The target was a PRD domain-containing protein from Clostridium, possibly a single domain of it: MDLTLRLNILRDAGQIDDEIHGNLLKIIDIVKEKWGIELTEENGAMFITHMSIALKRIKENNIVEPMEDFLYEGLKKEKDFEKSEEMVNTFVQEISISIPEEEKSFIVMHLCTLLSL

The starting binder was a nanobody (VHH), numbered sequentially along its chain: QVQLVETGGGLVQAGGSLRLSCATSGFTPDVIHQGWYRQAPGKERELVASIILGRLKFYADSVKGRFTISRDNAKNTISLEMNSLKPDDTAVYYCNISDEENYGKKNWGQGTQVTVSS

This is the structural model for those sequences.
Amino acid sequence: MDLTLRLNILRDAGQIDDEIHGNLLKIIDIVKEKWGIELTEENGAMFITHMSIALKRIKENNIVEPMEDFLYEGLKKEKDFEKSEEMVNTFVQEISISIPEEEKSFIVMHLCTLLSL
Amino acid sequence: QVQLVETGGGLVQAGGSLRLSCATSGFTPDVIHQGWYRQAPGKERELVASIILGRLKFYADSVKGRFTISRDNAKNTISLEMNSLKPDDTAVYYCNISDEENYGKKNWGQGTQVTVSS
């Protein structure tokens, strides 16, 4: 299944709005253009679903609790941690929604997991 | 909404082993973290072992190489295998699971007492 189809279904069901939908399509394109990674349903569904929920939560001003220091220190030791941070920082510059630091940590977590597949 | 029941604690001599089990109930479709915590008398509760997104495993330095966290999705259980136990491992052990929306809003069970005698 195409991730674009997943995003269309989420929008049509009212789970995300047009702004979030457009931002997620940009992220998919950026990942392909800058890092050569084709996001598919198999490798990218968890990440895209997380991003959908996170961006909606951010727009609703629902603040997540910070990741525990123990967990974040563990993530820093993953081989893909620096690449994941670079990807998040790139996304932040290209999308219309401002991402708080607390949310960036969970996005890095999902990217580390995605990149380890 | 998620209920947690820890079992498997007990009294064991130093160098011994125990296996803790955590039965989870209630549906949590977006689980990101499954962990074991412990709290010794007069100390703060600390995270000792974690599973992230069902895949990445992290351990506190004090237990690395001795403790192993695992999960059984079919039985909705999380286990902590504890080997080479030391008196400093004496604590009440708690499991927990979290999604992102409720990460900081932990709901604790009664825990299971582990006592390691010298």

All structures and all effects of sequence changes described here were predicted by computer, not measured.

## Step 1: H33I

His33, in the binder's CDR1, rested against the target's Leu71. With H33I, the binder was predicted to hold the target more firmly, and this design became the current lead. Ile33 kept Leu71 and also reached the target's Met109, while several contacts shifted elsewhere. A nonpolar side chain probably suited these greasy neighbors better than a polar imidazole ring did.

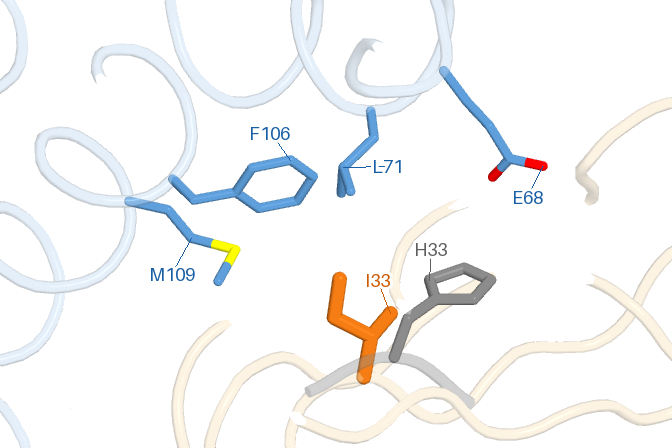
H33I near the target's Leu71 and Met109, with the old side chain in gray, the new one in orange and target residues in blue. These views use one predicted model apiece and draw its polar contacts as dashes; the text goes by what most predictions agree on, which may be fewer bonds.

## Step 2: L56I

Leu56, in CDR2, lay against the target's Glu78 and Thr113. The predicted binding outcome for L56I, compared with the current lead, was a loss, so it was set aside. Ile56 still met Glu78 but exchanged Thr113 for the target's Cys112. Isoleucine branches closer to the backbone than leucine, but this small rearrangement did not clearly explain the result.

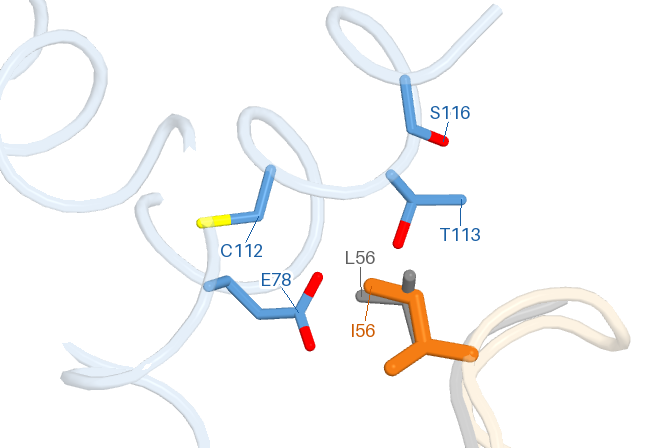
L56I with the target's Glu78, Cys112 and Thr113.

## Step 3: G104N

Gly104, in CDR3, only grazed the target's Glu65. Predicted affinity after G104N stayed about level with the current lead, which remained in place. Asn104 made fuller contact with Glu65. The binder's Tyr103 gained a hydrogen bond to the target's His110, while its Glu100 lost a salt bridge to the target's Arg57, so gains and losses may have canceled.

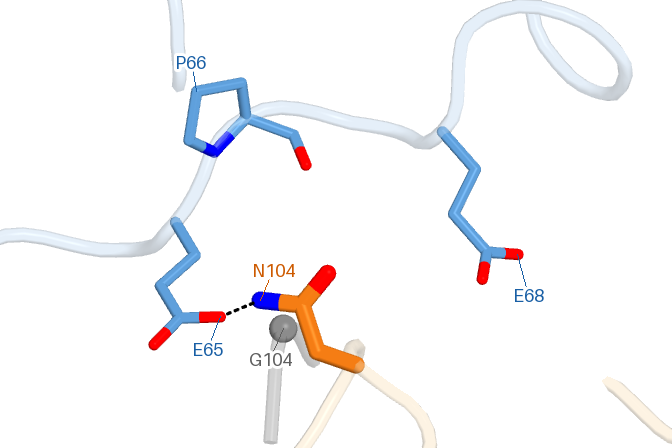
G104N beside the target's Glu65, Pro66 and Glu68.

## Step 4: I52Y

Ile52, in CDR2, touched the target's Met109. With I52Y, the modelled binder held the target about as firmly as before, and the substitution was not kept. Tyr52 retained Met109, pressed against the target's Leu71 and formed a hydrogen bond to its backbone. The site evidently had room for a ring, but the extra contacts brought no clear benefit.

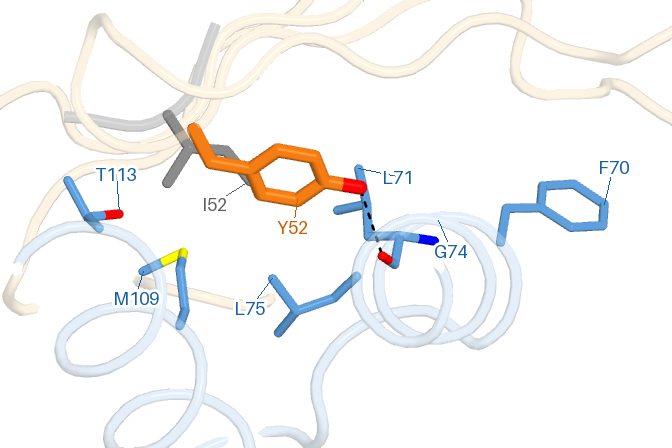
I52Y among the target's Leu71, Leu75 and Met109.

## Step 5: L53P/G104P

Leu53, in CDR2, sat against the target's Met46, His110 and Thr113, and the binder's Gly104 brushed the target's Glu65. The computed outcome for L53P/G104P was a large loss against the current lead, and both were discarded. Pro53 kept Met46 and His110 but met Thr113 through a backbone hydrogen bond, while Pro104 leaned on Glu65. The binder's Glu100 lost its backbone hydrogen bond to the target's Arg57. Proline restricts the backbone and could have strained either loop, so neither substitution could be singled out.

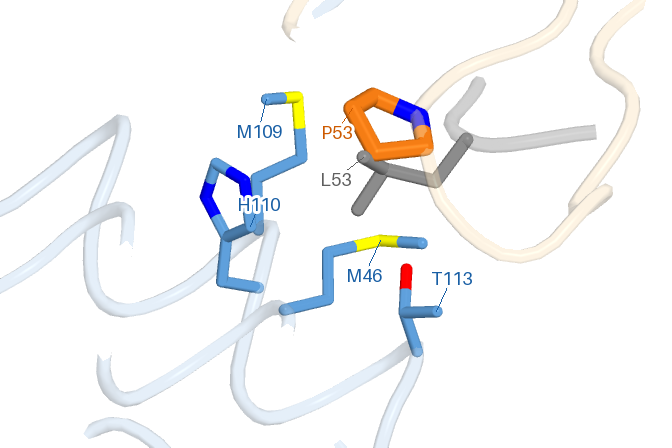
L53P with the target's Met46, His110 and Thr113.

## Step 6: L56I/Y103P

The binder's Leu56 contacted the target's Glu78 and Thr113, while Tyr103, in CDR3, lay against the target's His50 and Phe106. Predicted affinity improved with L56I/Y103P, and the pair entered the current lead. Ile56 again touched Glu78 and Cys112. Pro103 kept Phe106 and traded His50 for the target's Arg57 and Val64. The binder's Glu100 gained a hydrogen bond to the target's His110 but lost its salt bridge to Arg57.

Because L56I alone had fared worse on the same background, the benefit probably came from Pro103 or from the combination. Proline may have steadied CDR3 in a shape that fitted the target.

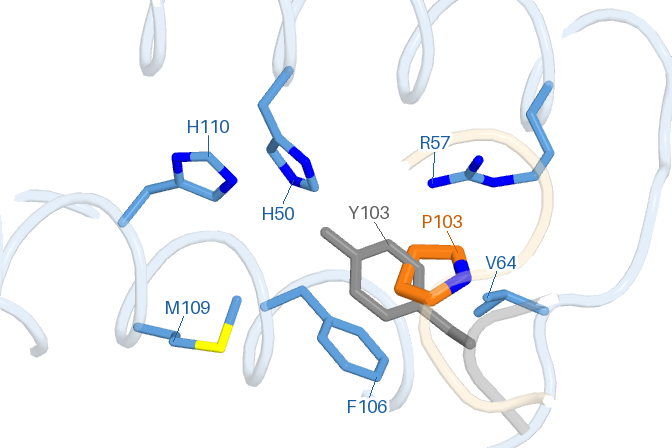
Y103P near the target's His50, Arg57, Val64 and Phe106.

## Step 7: R55K

Arg55, in CDR2, lay along the target's Thr113 and Leu117. With R55K, the binder was expected to hold the target about as firmly, so the current lead stood. Lys55 kept only Leu117. Both side chains offer a long aliphatic stem and a positive tip, which may have made them interchangeable here.

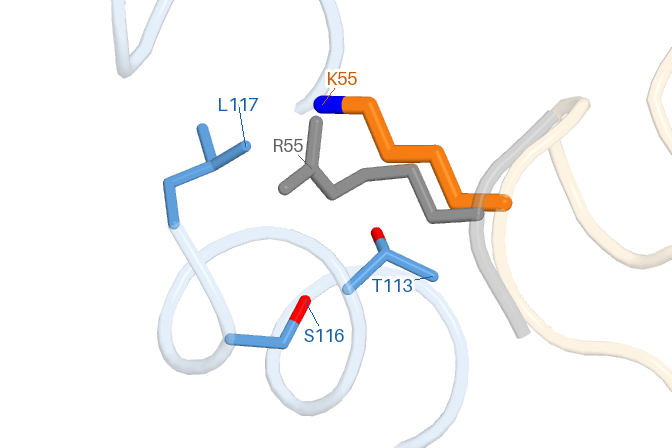
R55K beside the target's Thr113, Ser116 and Leu117.

## Step 8: Y59F/E100F

Tyr59, in CDR2, had no consistent contact with the target. Glu100, in CDR3, formed hydrogen bonds to the target's His50 and His110, rested against His50 and Ile53, and bonded through its backbone to Arg57. The predicted outcome for Y59F/E100F was a loss, and neither was retained.

Phe59 just skimmed the target's Phe70. Phe100 kept the backbone bond and spread across the target's Met46, Thr49, His50, Ile53 and His110, but could not hydrogen-bond to the histidines. The binder's Ile32 and Leu53 also left the target's Met109. Broader nonpolar contact may have been a poor trade for well-matched polar bonds, although E100F was not tested alone.

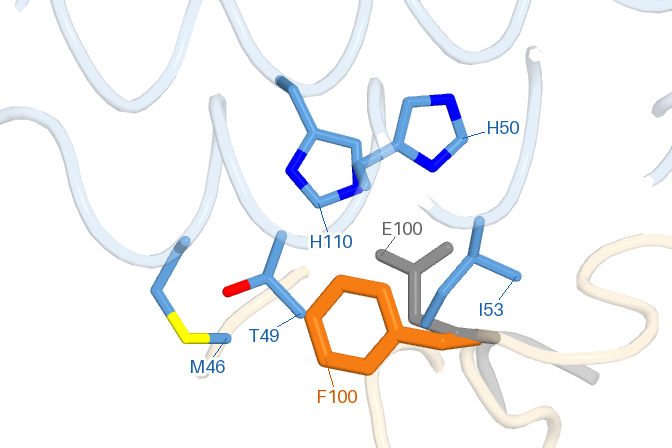
E100F among the target's Met46, Thr49, His50, Ile53 and His110.

## Step 9: I52V

The binder's Ile52 by now touched the target's Leu71, Leu75 and Met109. Computed affinity was roughly retained with I52V, and the current lead was unchanged. The shorter Val52 reached only Met109. Isoleucine, tyrosine and valine all shared that contact, suggesting that reaching the two leucines mattered little from this position.

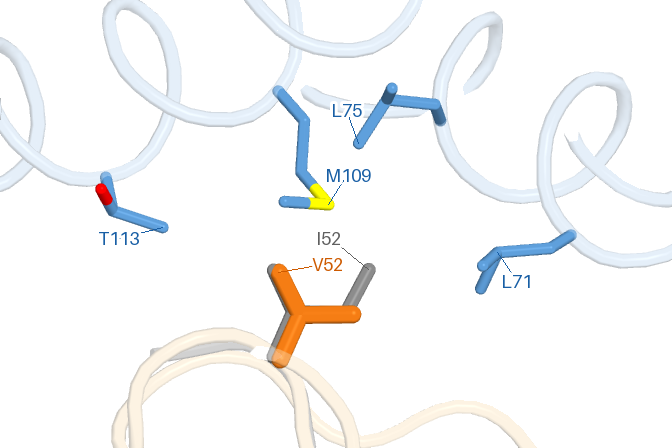
I52V with the target's Leu71, Leu75 and Met109.

## Step 10: F58D/G104F

Phe58, in CDR2, covered the target's Leu71, Gly74 and Leu75. The binder's Gly104 lightly touched the target's Val64, Glu65, Pro66 and Phe106. With F58D/G104F, the binder was predicted to hold the target far less firmly, and the pair was dropped.

Asp58 gave up the nonpolar contacts for a salt bridge to the target's Lys77. Phe104 pressed against the target's Glu65, Pro66 and Met67, and the binder's Pro103 lost touch with the target's Arg57. Uncovering a hydrophobic helix face and crowding CDR3 were both plausible costs, and this step could not separate them.

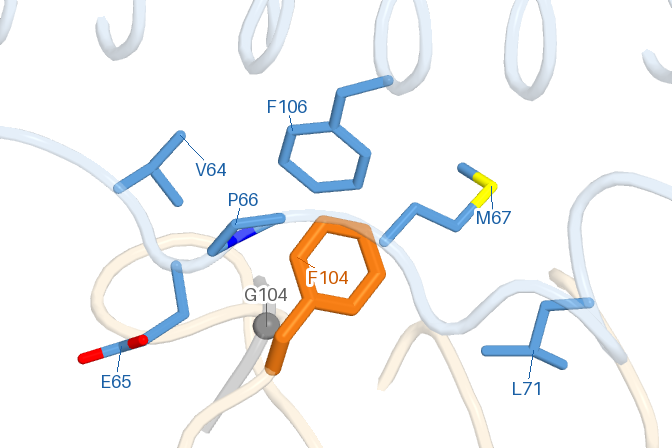
G104F against the target's Glu65, Pro66 and Met67.

## Step 11: K105L

Lys105, in CDR3, rested against the target's Glu65. The modelled outcome for K105L, relative to the current lead, was a wash, and lysine stayed. Leu105 made only glancing contact with the target's Glu68 and Leu71. The positive charge apparently contributed little, despite its acidic neighbor.

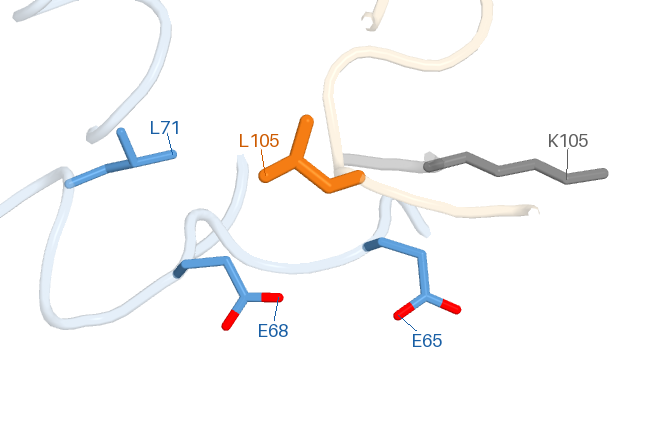
K105L near the target's Glu65, Glu68 and Leu71.

## Step 12: K105G

The binder's Lys105, still against the target's Glu65, was next replaced by glycine. Predicted affinity with K105G remained close to that of the current lead, which was kept. Gly105 scarcely met Glu65. Since even removing the side chain made little difference, this position probably carried little of the interface.

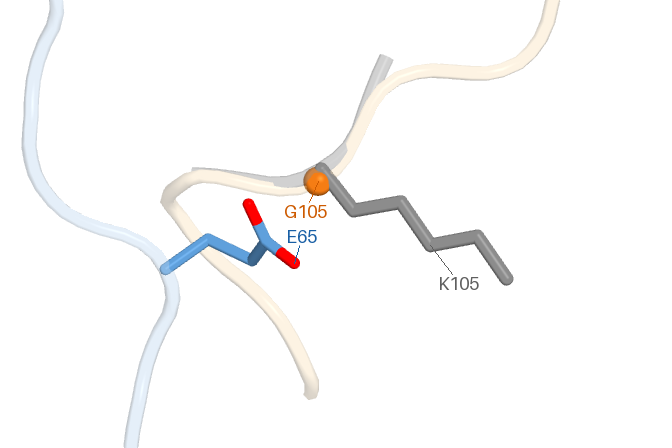
K105G beside the target's Glu65.

## Step 13: G104L

The binder's Gly104 sat in light contact with the target's Val64, Glu65, Pro66 and Phe106. With G104L, the computed hold on the target was much weaker, so glycine remained. Leu104 pushed against the target's Glu65, Met67, Glu68 and Phe106. Meanwhile, the binder's Tyr37 no longer rested on Glu68, and its Pro103 left Val64.

This substitution isolated position 104 and showed that added contact could come at a price. A bulky nonpolar group probably sat poorly against the acidic loop and displaced its neighbors. The polar asparagine, tolerated on an earlier lead, also adopts glycine-like backbone angles more readily than leucine does.

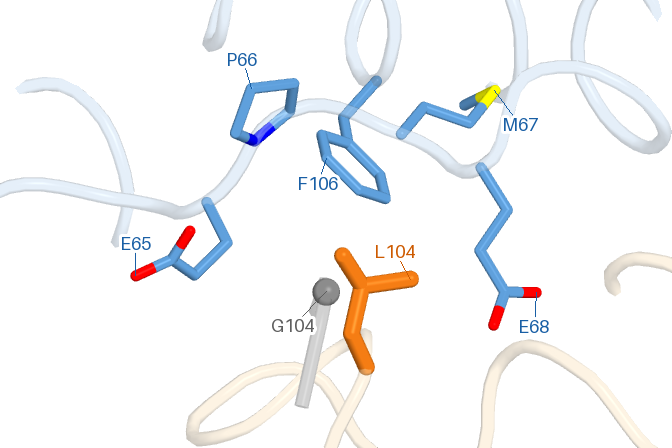
G104L with the target's Glu65, Met67, Glu68 and Phe106.

## Step 14: I56T

The binder's Ile56 contacted the target's Glu78 and Cys112. The predicted outcome for I56T was essentially a draw with the current lead, and it was not adopted. Thr56 left Cys112 and only brushed Glu78. These contacts therefore seemed to count for little, which fitted the view that Ile56 had not driven the gain in step 6.

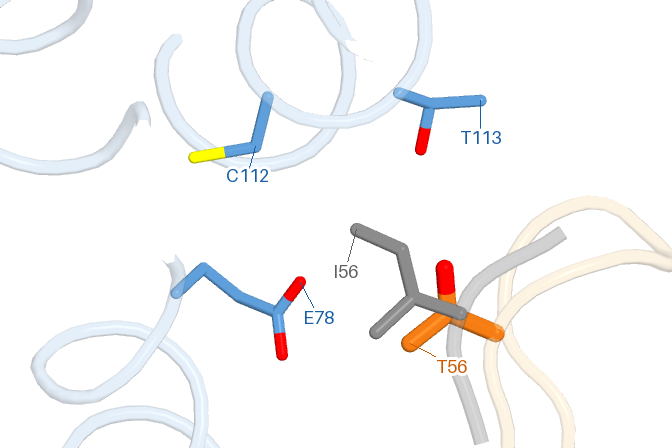
I56T near the target's Glu78, Cys112 and Thr113.

## Step 15: F58I

The binder's Phe58 lay over the target's Leu71, Gly74 and Leu75. Modelled affinity rose with F58I, which was carried into the current lead. Ile58 kept Leu71 and Gly74 and exchanged Leu75 for the target's Phe70. The binder's framework residue Leu47 also gained contact with Leu71. The smaller, still hydrophobic side chain may have let this face of the nanobody settle more snugly against the helix.

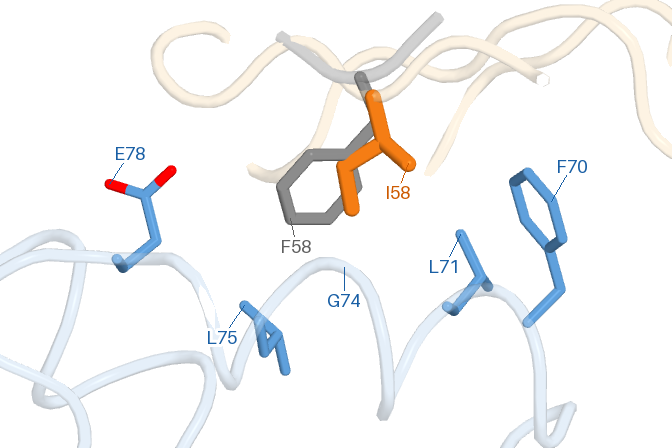
F58I along the target's Phe70, Leu71, Gly74 and Leu75.

## Step 16: K106H

Lys106, in the binder's CDR3, lay against the target's Glu68 and formed a salt bridge with it. With K106H, the binder was predicted to hold the target about as firmly as the current lead did, and lysine was retained. His106 stayed against Glu68 and formed a hydrogen bond to it. A polar partner seemed sufficient, even without a full positive charge.

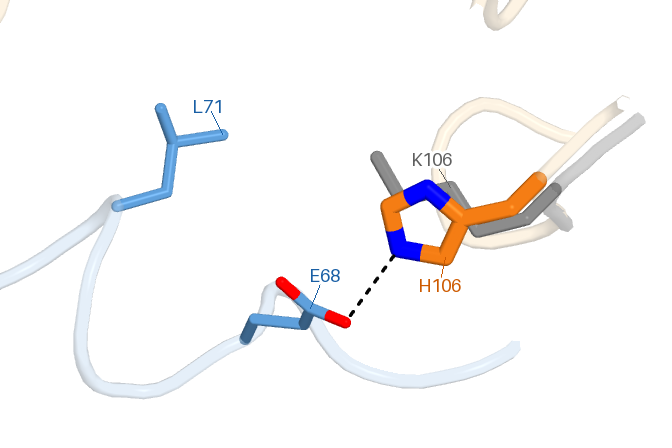
K106H with the target's Glu68 and Leu71.

## Step 17: I56G/G104F

The binder's Ile56 touched the target's Glu78, Cys112 and Thr113, and its Gly104 skimmed the target's Glu65, Pro66 and Phe106. The computed outcome for I56G/G104F was a large loss, leaving the current lead in place. The complex was modelled too uncertainly for new contacts to be read. Bulk at position 104 was a reasonable suspect after G104L, but removing the side chain at position 56 could also have contributed.

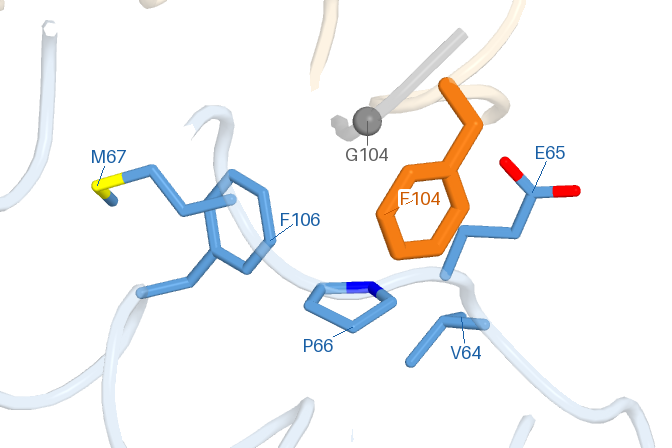
G104F near the target's Val64, Glu65, Pro66, Met67 and Phe106.

## Step 18: P103M/G104I

The binder's Pro103 rested on the target's Phe106, with Gly104 grazing that residue and the target's Glu65 and Pro66. Predicted affinity diminished with P103M/G104I, and neither was kept. Met103 maintained the Phe106 contact, Ile104 made only faint contact with Glu65, and the binder's Lys106 no longer lay against the target's Glu68. Replacing both proline and glycine may have altered the shape of CDR3, though their separate effects were unresolved.

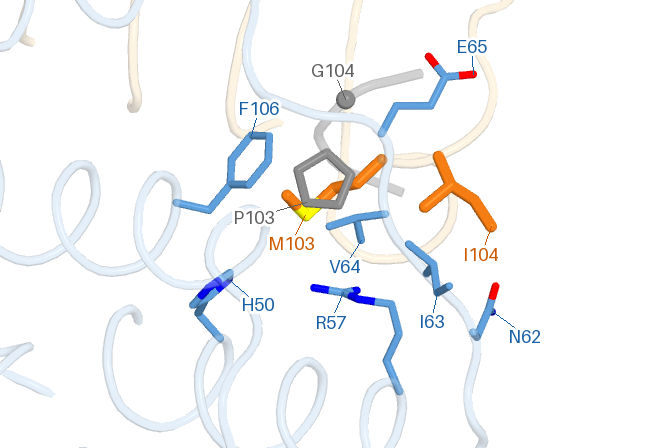
P103M/G104I near the target's Val64, Glu65 and Phe106.

## What the predictions favored

The best design carried H33I/L56I/F58I/Y103P and was predicted to bind far better than the starting nanobody, with a confidently modelled interface.

Its sequence was: QVQLVETGGGLVQAGGSLRLSCATSGFTPDVIIQGWYRQAPGKERELVASIILGRIKIYADSVKGRFTISRDNAKNTISLEMNSLKPDDTAVYYCNISDEENPGKKNWGQGTQVTVSS

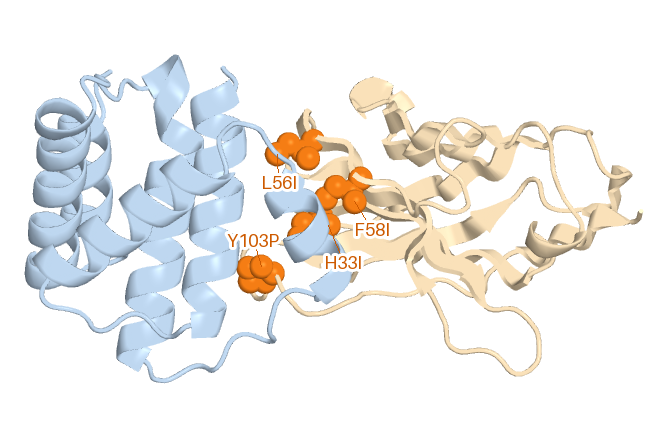
The final complex, with the target in pale blue, the binder in pale orange and the side chains that differ from the start as orange spheres.

The predictions favored nonpolar cover for the target's helical surface around Phe70, Leu71, Leu75 and Met109, supplied by the binder's Ile32, Ile33, Leu47, Ile52, Leu53 and Ile58. The clearest lessons came from positions 33 and 58, where isoleucine improved on histidine and phenylalanine, respectively. Proline at binder position 103, against the target's Phe106, was also favored, though it was only introduced alongside L56I.

Polar parts of the target kept polar partners. The binder's Glu100 formed hydrogen bonds to the target's His50 and His110, and the backbone of Glu100 and Glu101 engaged the target's Arg57. The binder's Tyr37 and Lys106 met the target's Glu68, with histidine an adequate substitute at 106. Binder positions 52, 55 and 105 tolerated the alternatives tried, and position 56 accepted threonine in place of isoleucine.

Above all, the predictions favored keeping glycine, or perhaps asparagine, at binder position 104 and avoiding bulky hydrophobic residues there. Proline at 53 or 104, aspartate at 58, glycine at 56 and phenylalanine at 59 or 100 appeared only in unfavorable pairs, so they warranted caution without being individually ruled out.